A tryptophan, set on a strand just before a short loop, was the most distinctive residue of the site examined on the head-tail adaptor protein from Deinococcus. All structures and binding outcomes described here were computed rather than measured.

The target sequence was: MTSVATVIDLVPGAVGVLGEPTAPSWAPREGTLPCASFPISRQGLERAQLLKVTATREVFLNPIPLNPSTTRLNVDGTTYAVKDSREWPQVTVVLAEEVN

The starting minibinder, of 91 residues, was: NSENLSEEEAEKLGEIAYKLLDAFNEVIDLFESGELSKDEAIDKVLDKALSIIEEAKKLAESLGYSDAFVREAINFVNFLYLGALTYLASQ

Computed backbone of the complex, before any changes:
């Protein structure tokens, strides 16, 4: 049974009526992606340690470029920060941490 | 697909996931270098997927893992296999 993910991007705010910048917001992309999600493995923890990030989940997605600084994932109703994203020809592997 | 796996089962599932990823990457590397045709690579990724499923079943029997572990392992292998098949078919 495959989970589903929604990609959420940090998008710039609209300009105000005077042309000033406004606050950015997190906006979900259209559609969902099948994914496989499970608690972070030892291999994932070793990579998180190497990168000096904290992660509690691994999420495998169909190949998709993700930028950790501007991307979150909602997996089955829970929103995660993307702490690392590795792309292979057949899969993208994400190290993720729940957003508080 | 739930949070019902024990910590040991989840760790083993992660080991299986990376083992299969490495196996598929090996086949895909041989395809991209020209050593395997598309059809040969497709056959080999299927063989790797079936082999890993059998390994997961035997491991679960040996270690007393739950039916949920076997289901999650099969689901993961199918997910990754379809990704590899999709990539190869598009080439």
């Amino acid at each position: 049974m495959t989970s589903v993910a929604t990609v959420i991007d940090l998008v710039p705010g609209a300009v105000g009526v005077l042309g000033e910048p406004t606050a950015p917001s997190w906006a979900p992309r259209e559609g969902t992606l099948p994914c496989a999600s499970f608690p972070i493995s030892r291999q994932g923890l070793e990579r998180a340690q190497l990168l000096k990030v904290t992660a509690t989940r691994e999420v495998f997605l169909n190949p998709i470029p993700l930028n950790p600084s501007t991307t979150r994932l909602n997996v089955d109703g829970t929103t995660y920060a993307v702490k690392d994203s590795r792309e292979w020809p057949q899969v993208t592997v994400v190290l993720a941490e729940e957003v508080n | 697909n739930s949070e019902n796996l024990s910590e040991e089962e989840a760790e083993k599932l992660g080991e299986i996931a990376y083992k299969l990823l490495d196996a598929f990457n090996e086949v895909i590397d041989l395809f991209e270098s020209g050593e395997l045709s598309k059809d040969e690579a497709i056959d080999k990724v299927l063989d790797k997927a079936l082999s890993i499923i059998e390994e997961a079943k035997k491991l679960a029997e040996s270690l007393g893992y739950s039916d949920a572990f076997v289901r999650e392992a099969i689901n993961f292998v199918n997910f990754l296999y379809l990704g590899a098949l999709t990539y190869l078919a598009s080439q």

Binder helices 1 and 3 faced the target's aromatic F38, F60 and W88 and its P89–Q90 loop. Each mutant was built on, and compared with, the best design so far, termed the reference.

## Mutant 1: N75S

Incorporating N75S was predicted to leave affinity about the same. On helix 3, the asparagine had grazed target M1, whereas serine hydrogen-bonded to target T2. Binder L13, meanwhile, lost its packing against target F38. The substitution was not kept.

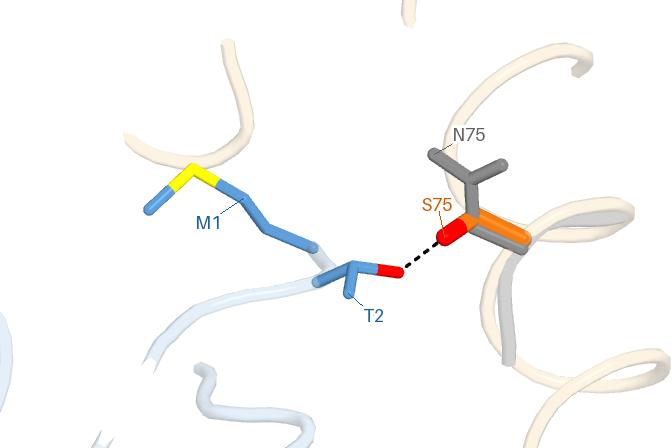
N75S beside target M1 and T2, with the old side chain gray, the new one orange and target residues blue. Throughout, dashed lines are the polar contacts of just the one model drawn; a bond that most other predictions lack is treated as absent in the text.

## Mutant 2: G14V/N25D/F79V

Grafting G14V/N25D/F79V onto the reference loosened its predicted grip, and no reliable pose emerged. Binder G14 had skimmed target F38 and S41, N25 had engaged target W88 and Q90, and F79 had covered target P34, C35, F60 and L61. Valine may have been too small for that last patch, but no substitution was isolated.

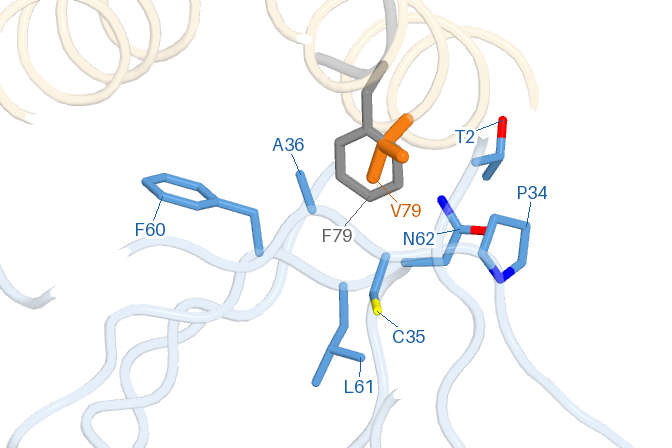
F79V near target P34, C35, F60 and L61.

## Mutant 3: L13V/N25S

Carrying L13V/N25S, the binder was expected to attach about as firmly, and the reference stood. On helix 1, the shorter V13 no longer reached target F38, while S25 hydrogen-bonded to target W88 and Q90. Additional packing by helix 3 against target A36, S37 and F60 may have offset the loss.

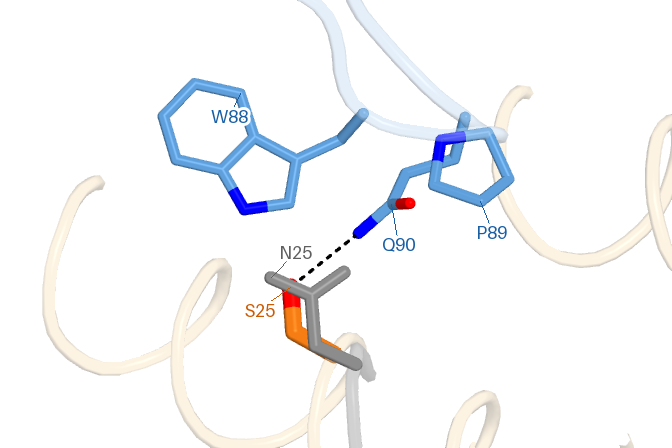
N25S beside target W88, P89 and Q90.

## Mutant 4: F24N/F79D

In simulations, the F24N/F79D mutant was predicted to bind less favorably than the reference and could not be placed with confidence. Binder F24 had only brushed target Q90, whereas F79 had occupied a largely nonpolar patch. The cost of burying a carboxylate there was a plausible, unproven cause.

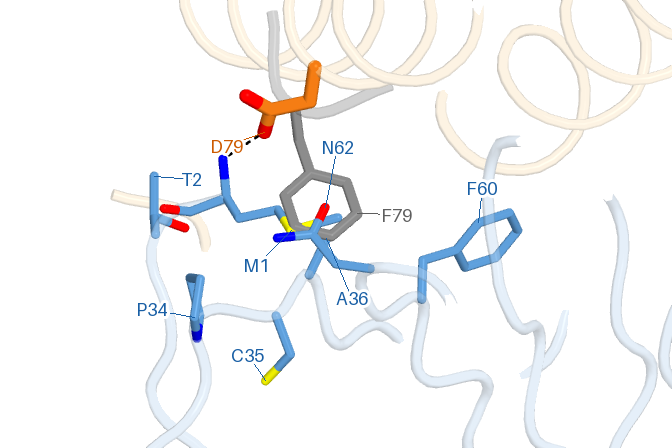
F79D near target P34, C35, A36 and F60.

## Mutant 5: Y18L/F79R/Y87F

Within the binder, Y18L/F79R/Y87F decreased predicted affinity and left the pose uncertain. Y18 on helix 1 had lain against target Q43, E58 and F60, with hydrogen bonds to target E58 and R86 that a leucine side chain cannot make. R79 introduced a charge, and F87 lacked the hydroxyl of the ring that had met target P89. Their effects could not be separated.

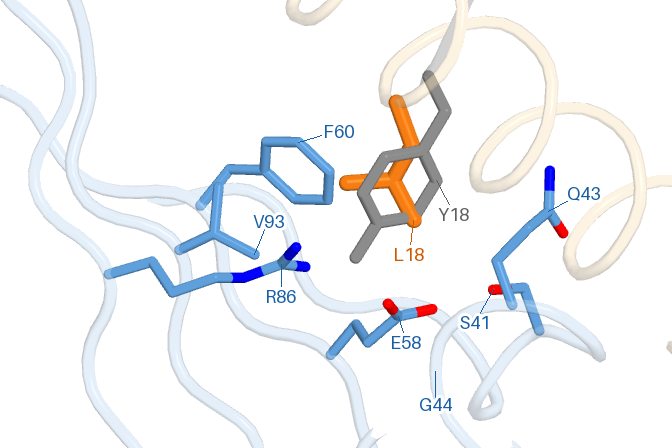
Y18L near target Q43, E58, F60 and R86.

## Mutant 6: N25M/Y87L

For N25M/Y87L, the prediction was looser binding, without a dependable pose. Methionine gave up the amide that had hydrogen-bonded to target Q90, and leucine replaced the ring resting on target P89. Either could have weakened the hold on this loop.

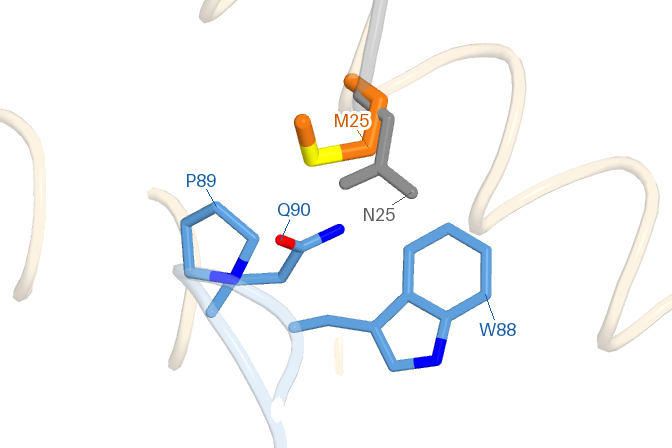
N25M beside target W88, P89 and Q90.

## Mutant 7: F24Y/I28V

Incorporating F24Y/I28V was predicted to reduce affinity. On helix 1, F24 had lightly touched target Q90 and I28 had leaned on target P89. Crowding by tyrosine or valine's shorter reach might have been responsible, but the modelled complex was too uncertain to tell.

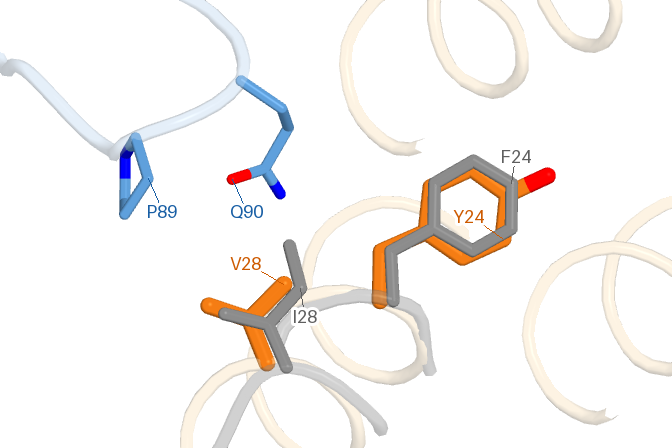
I28V and F24Y beside target P89 and Q90.

## Mutant 8: S2N

Grafting S2N onto the reference left its computed grip essentially unchanged. This residue of the binder's N-terminal loop, previously without a stable partner, settled against target F38 as binder L13 withdrew from it. One contact apparently replaced another, and S2 was retained.

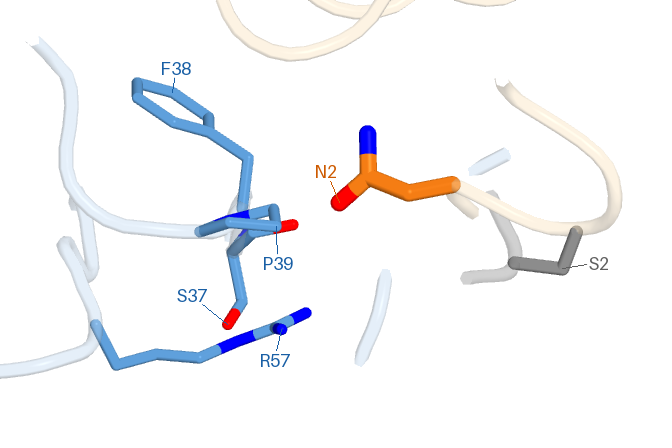
S2N near target S37, F38, P39 and R57.

## Mutant 9: L80I

Carrying L80I, the binder was predicted to attach with similar firmness. Both isomers packed from helix 3 against target V91, and a new salt bridge between binder E15 and target R42 brought no evident benefit. The starting design remained the reference.

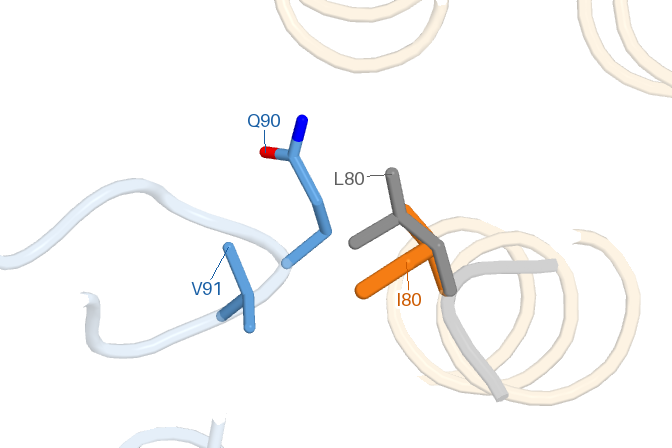
L80I beside target Q90 and V91.

## Mutant 10: E3Y/G14V/N75S

In simulations, the E3Y/G14V/N75S mutant was predicted to bind more favorably, and it became the reference. Where glycine had offered little, V14 nestled against target F38, S41 and F60, plausibly filling a hydrophobic gap. Binder Y3 hydrogen-bonded to target D76, where E3 had lacked a partner, and S75 to the backbone of target M1. Binder N1, E11 and L21 also gained contacts, while A10 left target P39.

N75S alone had been neutral, which pointed toward the other substitutions or the combination. The setback in mutant 2 was therefore unlikely to reflect G14V alone.

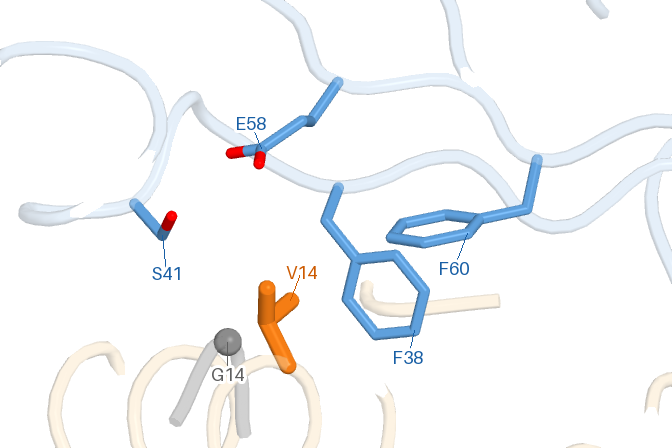
G14V among target F38, S41, E58 and F60.

## Mutant 11: S2V

Within the binder, S2V did not appreciably alter predicted affinity and was not kept. S2 had by now come to hydrogen-bond with the backbone of target S37 and rest on target F38. Valine preserved only the packing, and binder N1 lost its bond to target S3, suggesting that these bonds contributed little overall.

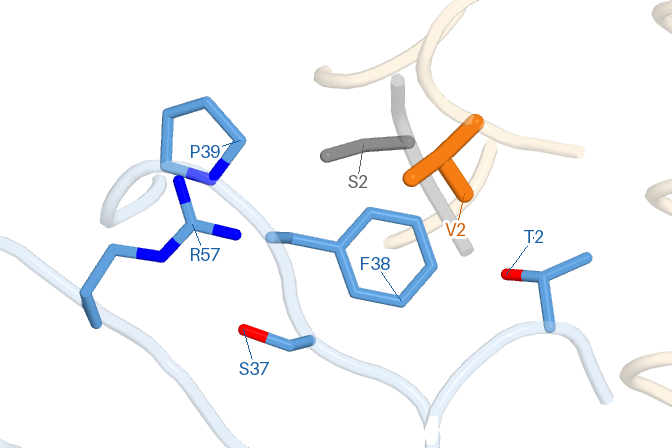
S2V near target S37, F38 and P39.

## Mutant 12: F24Q/L80I

For F24Q/L80I, the prediction was far tighter binding, and both substitutions were carried forward. Binder Q24 hydrogen-bonded to target Q90, which phenylalanine had scarcely reached, and residue 80 shifted its packing from target V91 to Q90. Binder L21 traded contact with target F60 for a backbone hydrogen bond to Q90, while binder Y18 and N25 gained packing against target W88 and P89, respectively.

Because L80I had been neutral on the starting design, a polar partner for Q90 seemed the likelier cause, although the two may have cooperated.

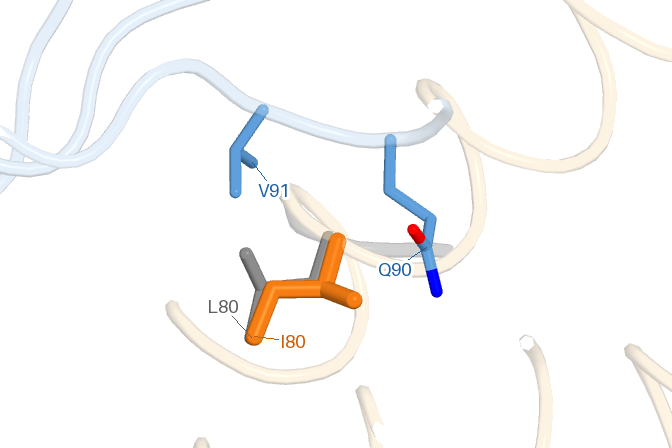
L80I next to target Q90 and V91.

## Mutant 13: V14R/E72M/F79H

Incorporating V14R/E72M/F79H was predicted to reduce affinity sharply. Binder R14 kept valine's partners, adding a salt bridge to target E58 and a hydrogen bond to the backbone of target P39. On helix 3, however, M72 lost glutamate's bond to the backbone of target M1. H79 touched M1 and bonded to target N62 but abandoned target P34, F60, L61 and V91, and the binder's N-terminal contacts rearranged. New polar contacts seemingly could not make up for the lost hydrophobic packing.

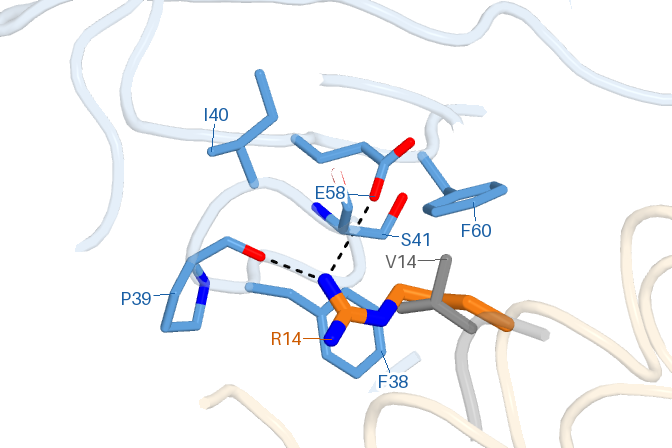
V14R among target F38, P39, S41, E58 and F60.

## Mutant 14: L85V

Grafting L85V onto the reference improved its predicted grip, and the substitution was retained. Neither residue at this helix 3 position made lasting contact with the target, so the contacts did not explain the gain.

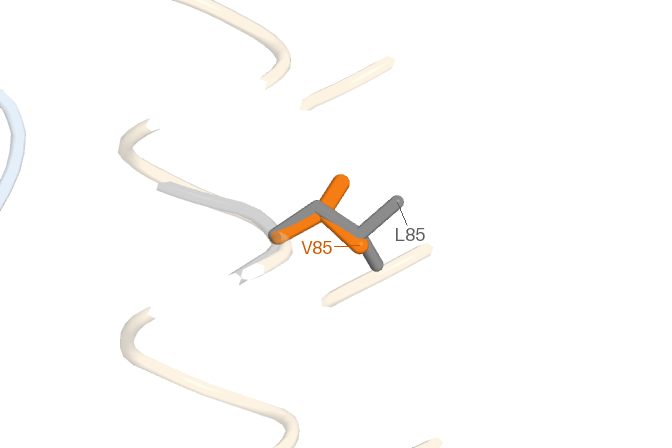
L85V, with no target residue close enough to be drawn.

## Mutant 15: N25D/L82Q

Carrying N25D/L82Q, the binder was expected to attach about as firmly, and the reference stood. Binder D25 only skirted target W88, P89 and Q90, giving up asparagine's packing and hydrogen bond, while position 82 stayed out of contact. This tolerance cast further suspicion on F79V in mutant 2, although the background differed.

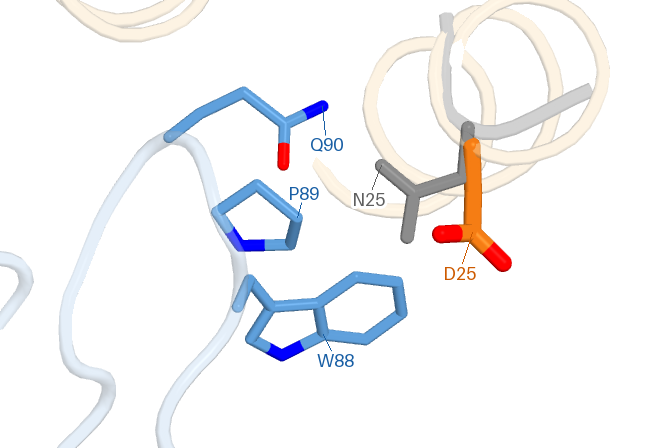
N25D beside target W88, P89 and Q90.

## Mutant 16: E11Q/G83Q

In simulations, the E11Q/G83Q mutant was predicted to bind less favorably than the reference. On helix 1, Q11 kept glutamate's contacts with target S41 and R42 and added a hydrogen bond to target Q43. On helix 3, Q83 pressed against target Q90, which glycine had hardly touched. Binder F79 lost target F60 and V91, perhaps because the added bulk displaced its helix.

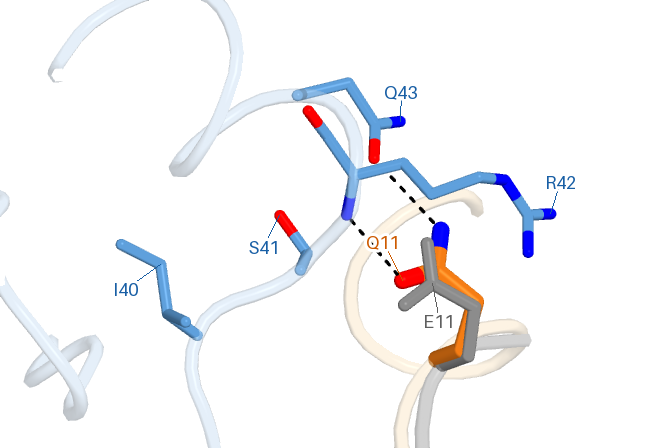
E11Q near target S41, R42 and Q43.

## Mutant 17: A10G/Q24N/G83S

Within the binder, A10G/Q24N/G83S greatly decreased predicted affinity. G10 lost only a glancing contact with target P39, but the shorter N24 touched target Q90 without hydrogen-bonding to it. S83 bonded to target N62 and the Q90 backbone, while binder S2 and Y3 lost bonds to target S37 and D76, respectively. The shortened amide and crowding at position 83 were both plausible causes.

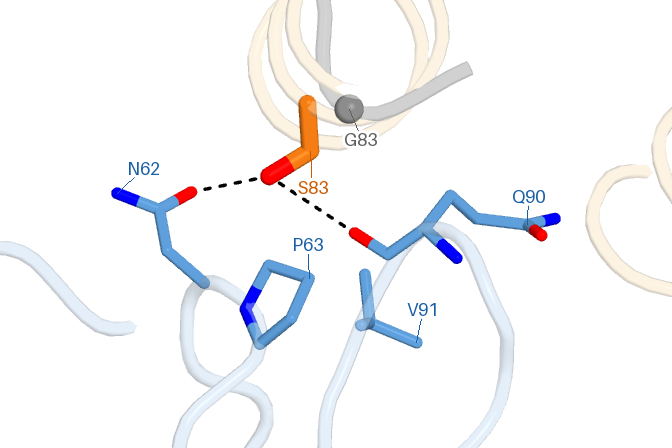
G83S near target N62, Q90 and V91.

## The resulting design

The best design was mutant 14, which carried E3Y/G14V/F24Q/N75S/L80I/L85V and was predicted to bind far better than the start, with a confidently modelled interface.

Its sequence was: NSYNLSEEEAEKLVEIAYKLLDAQNEVIDLFESGELSKDEAIDKVLDKALSIIEEAKKLAESLGYSDAFVREAISFVNFIYLGAVTYLASQ

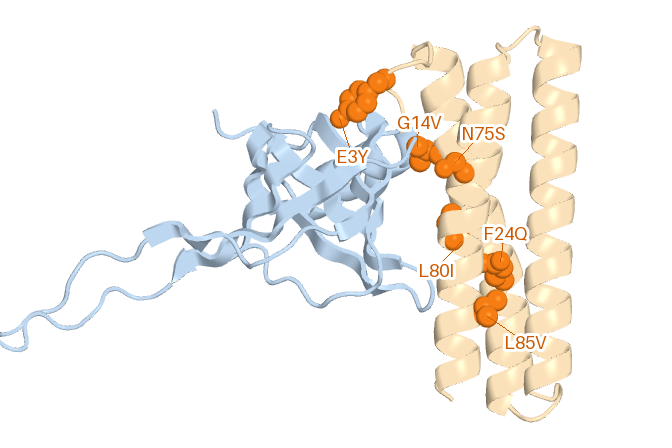
The final complex, with the target pale blue, the binder pale orange and side chains that differ from the start as orange spheres.

The predictions favored nonpolar coverage of the surface around target F38 and F60, supplied by a compact valine at binder position 14 and phenylalanines at 76 and 79. Beside these, binder Y18 combined ring packing with hydrogen bonds to target E58 and R86. At the target's loop, the predictions favored a glutamine at binder position 24, long enough to bond to Q90, with binder I80 alongside and I28 and Y87 against P89. Binder positions 2, 13 and 25 tolerated some variation.

The predictions argued against replacing binder F79 with smaller, polar or charged residues, shortening Q24, or adding a side chain at G83, although each was tested only in combination. Extra hydrogen bonds did not rescue predicted binding when F79 lost its hydrophobic packing.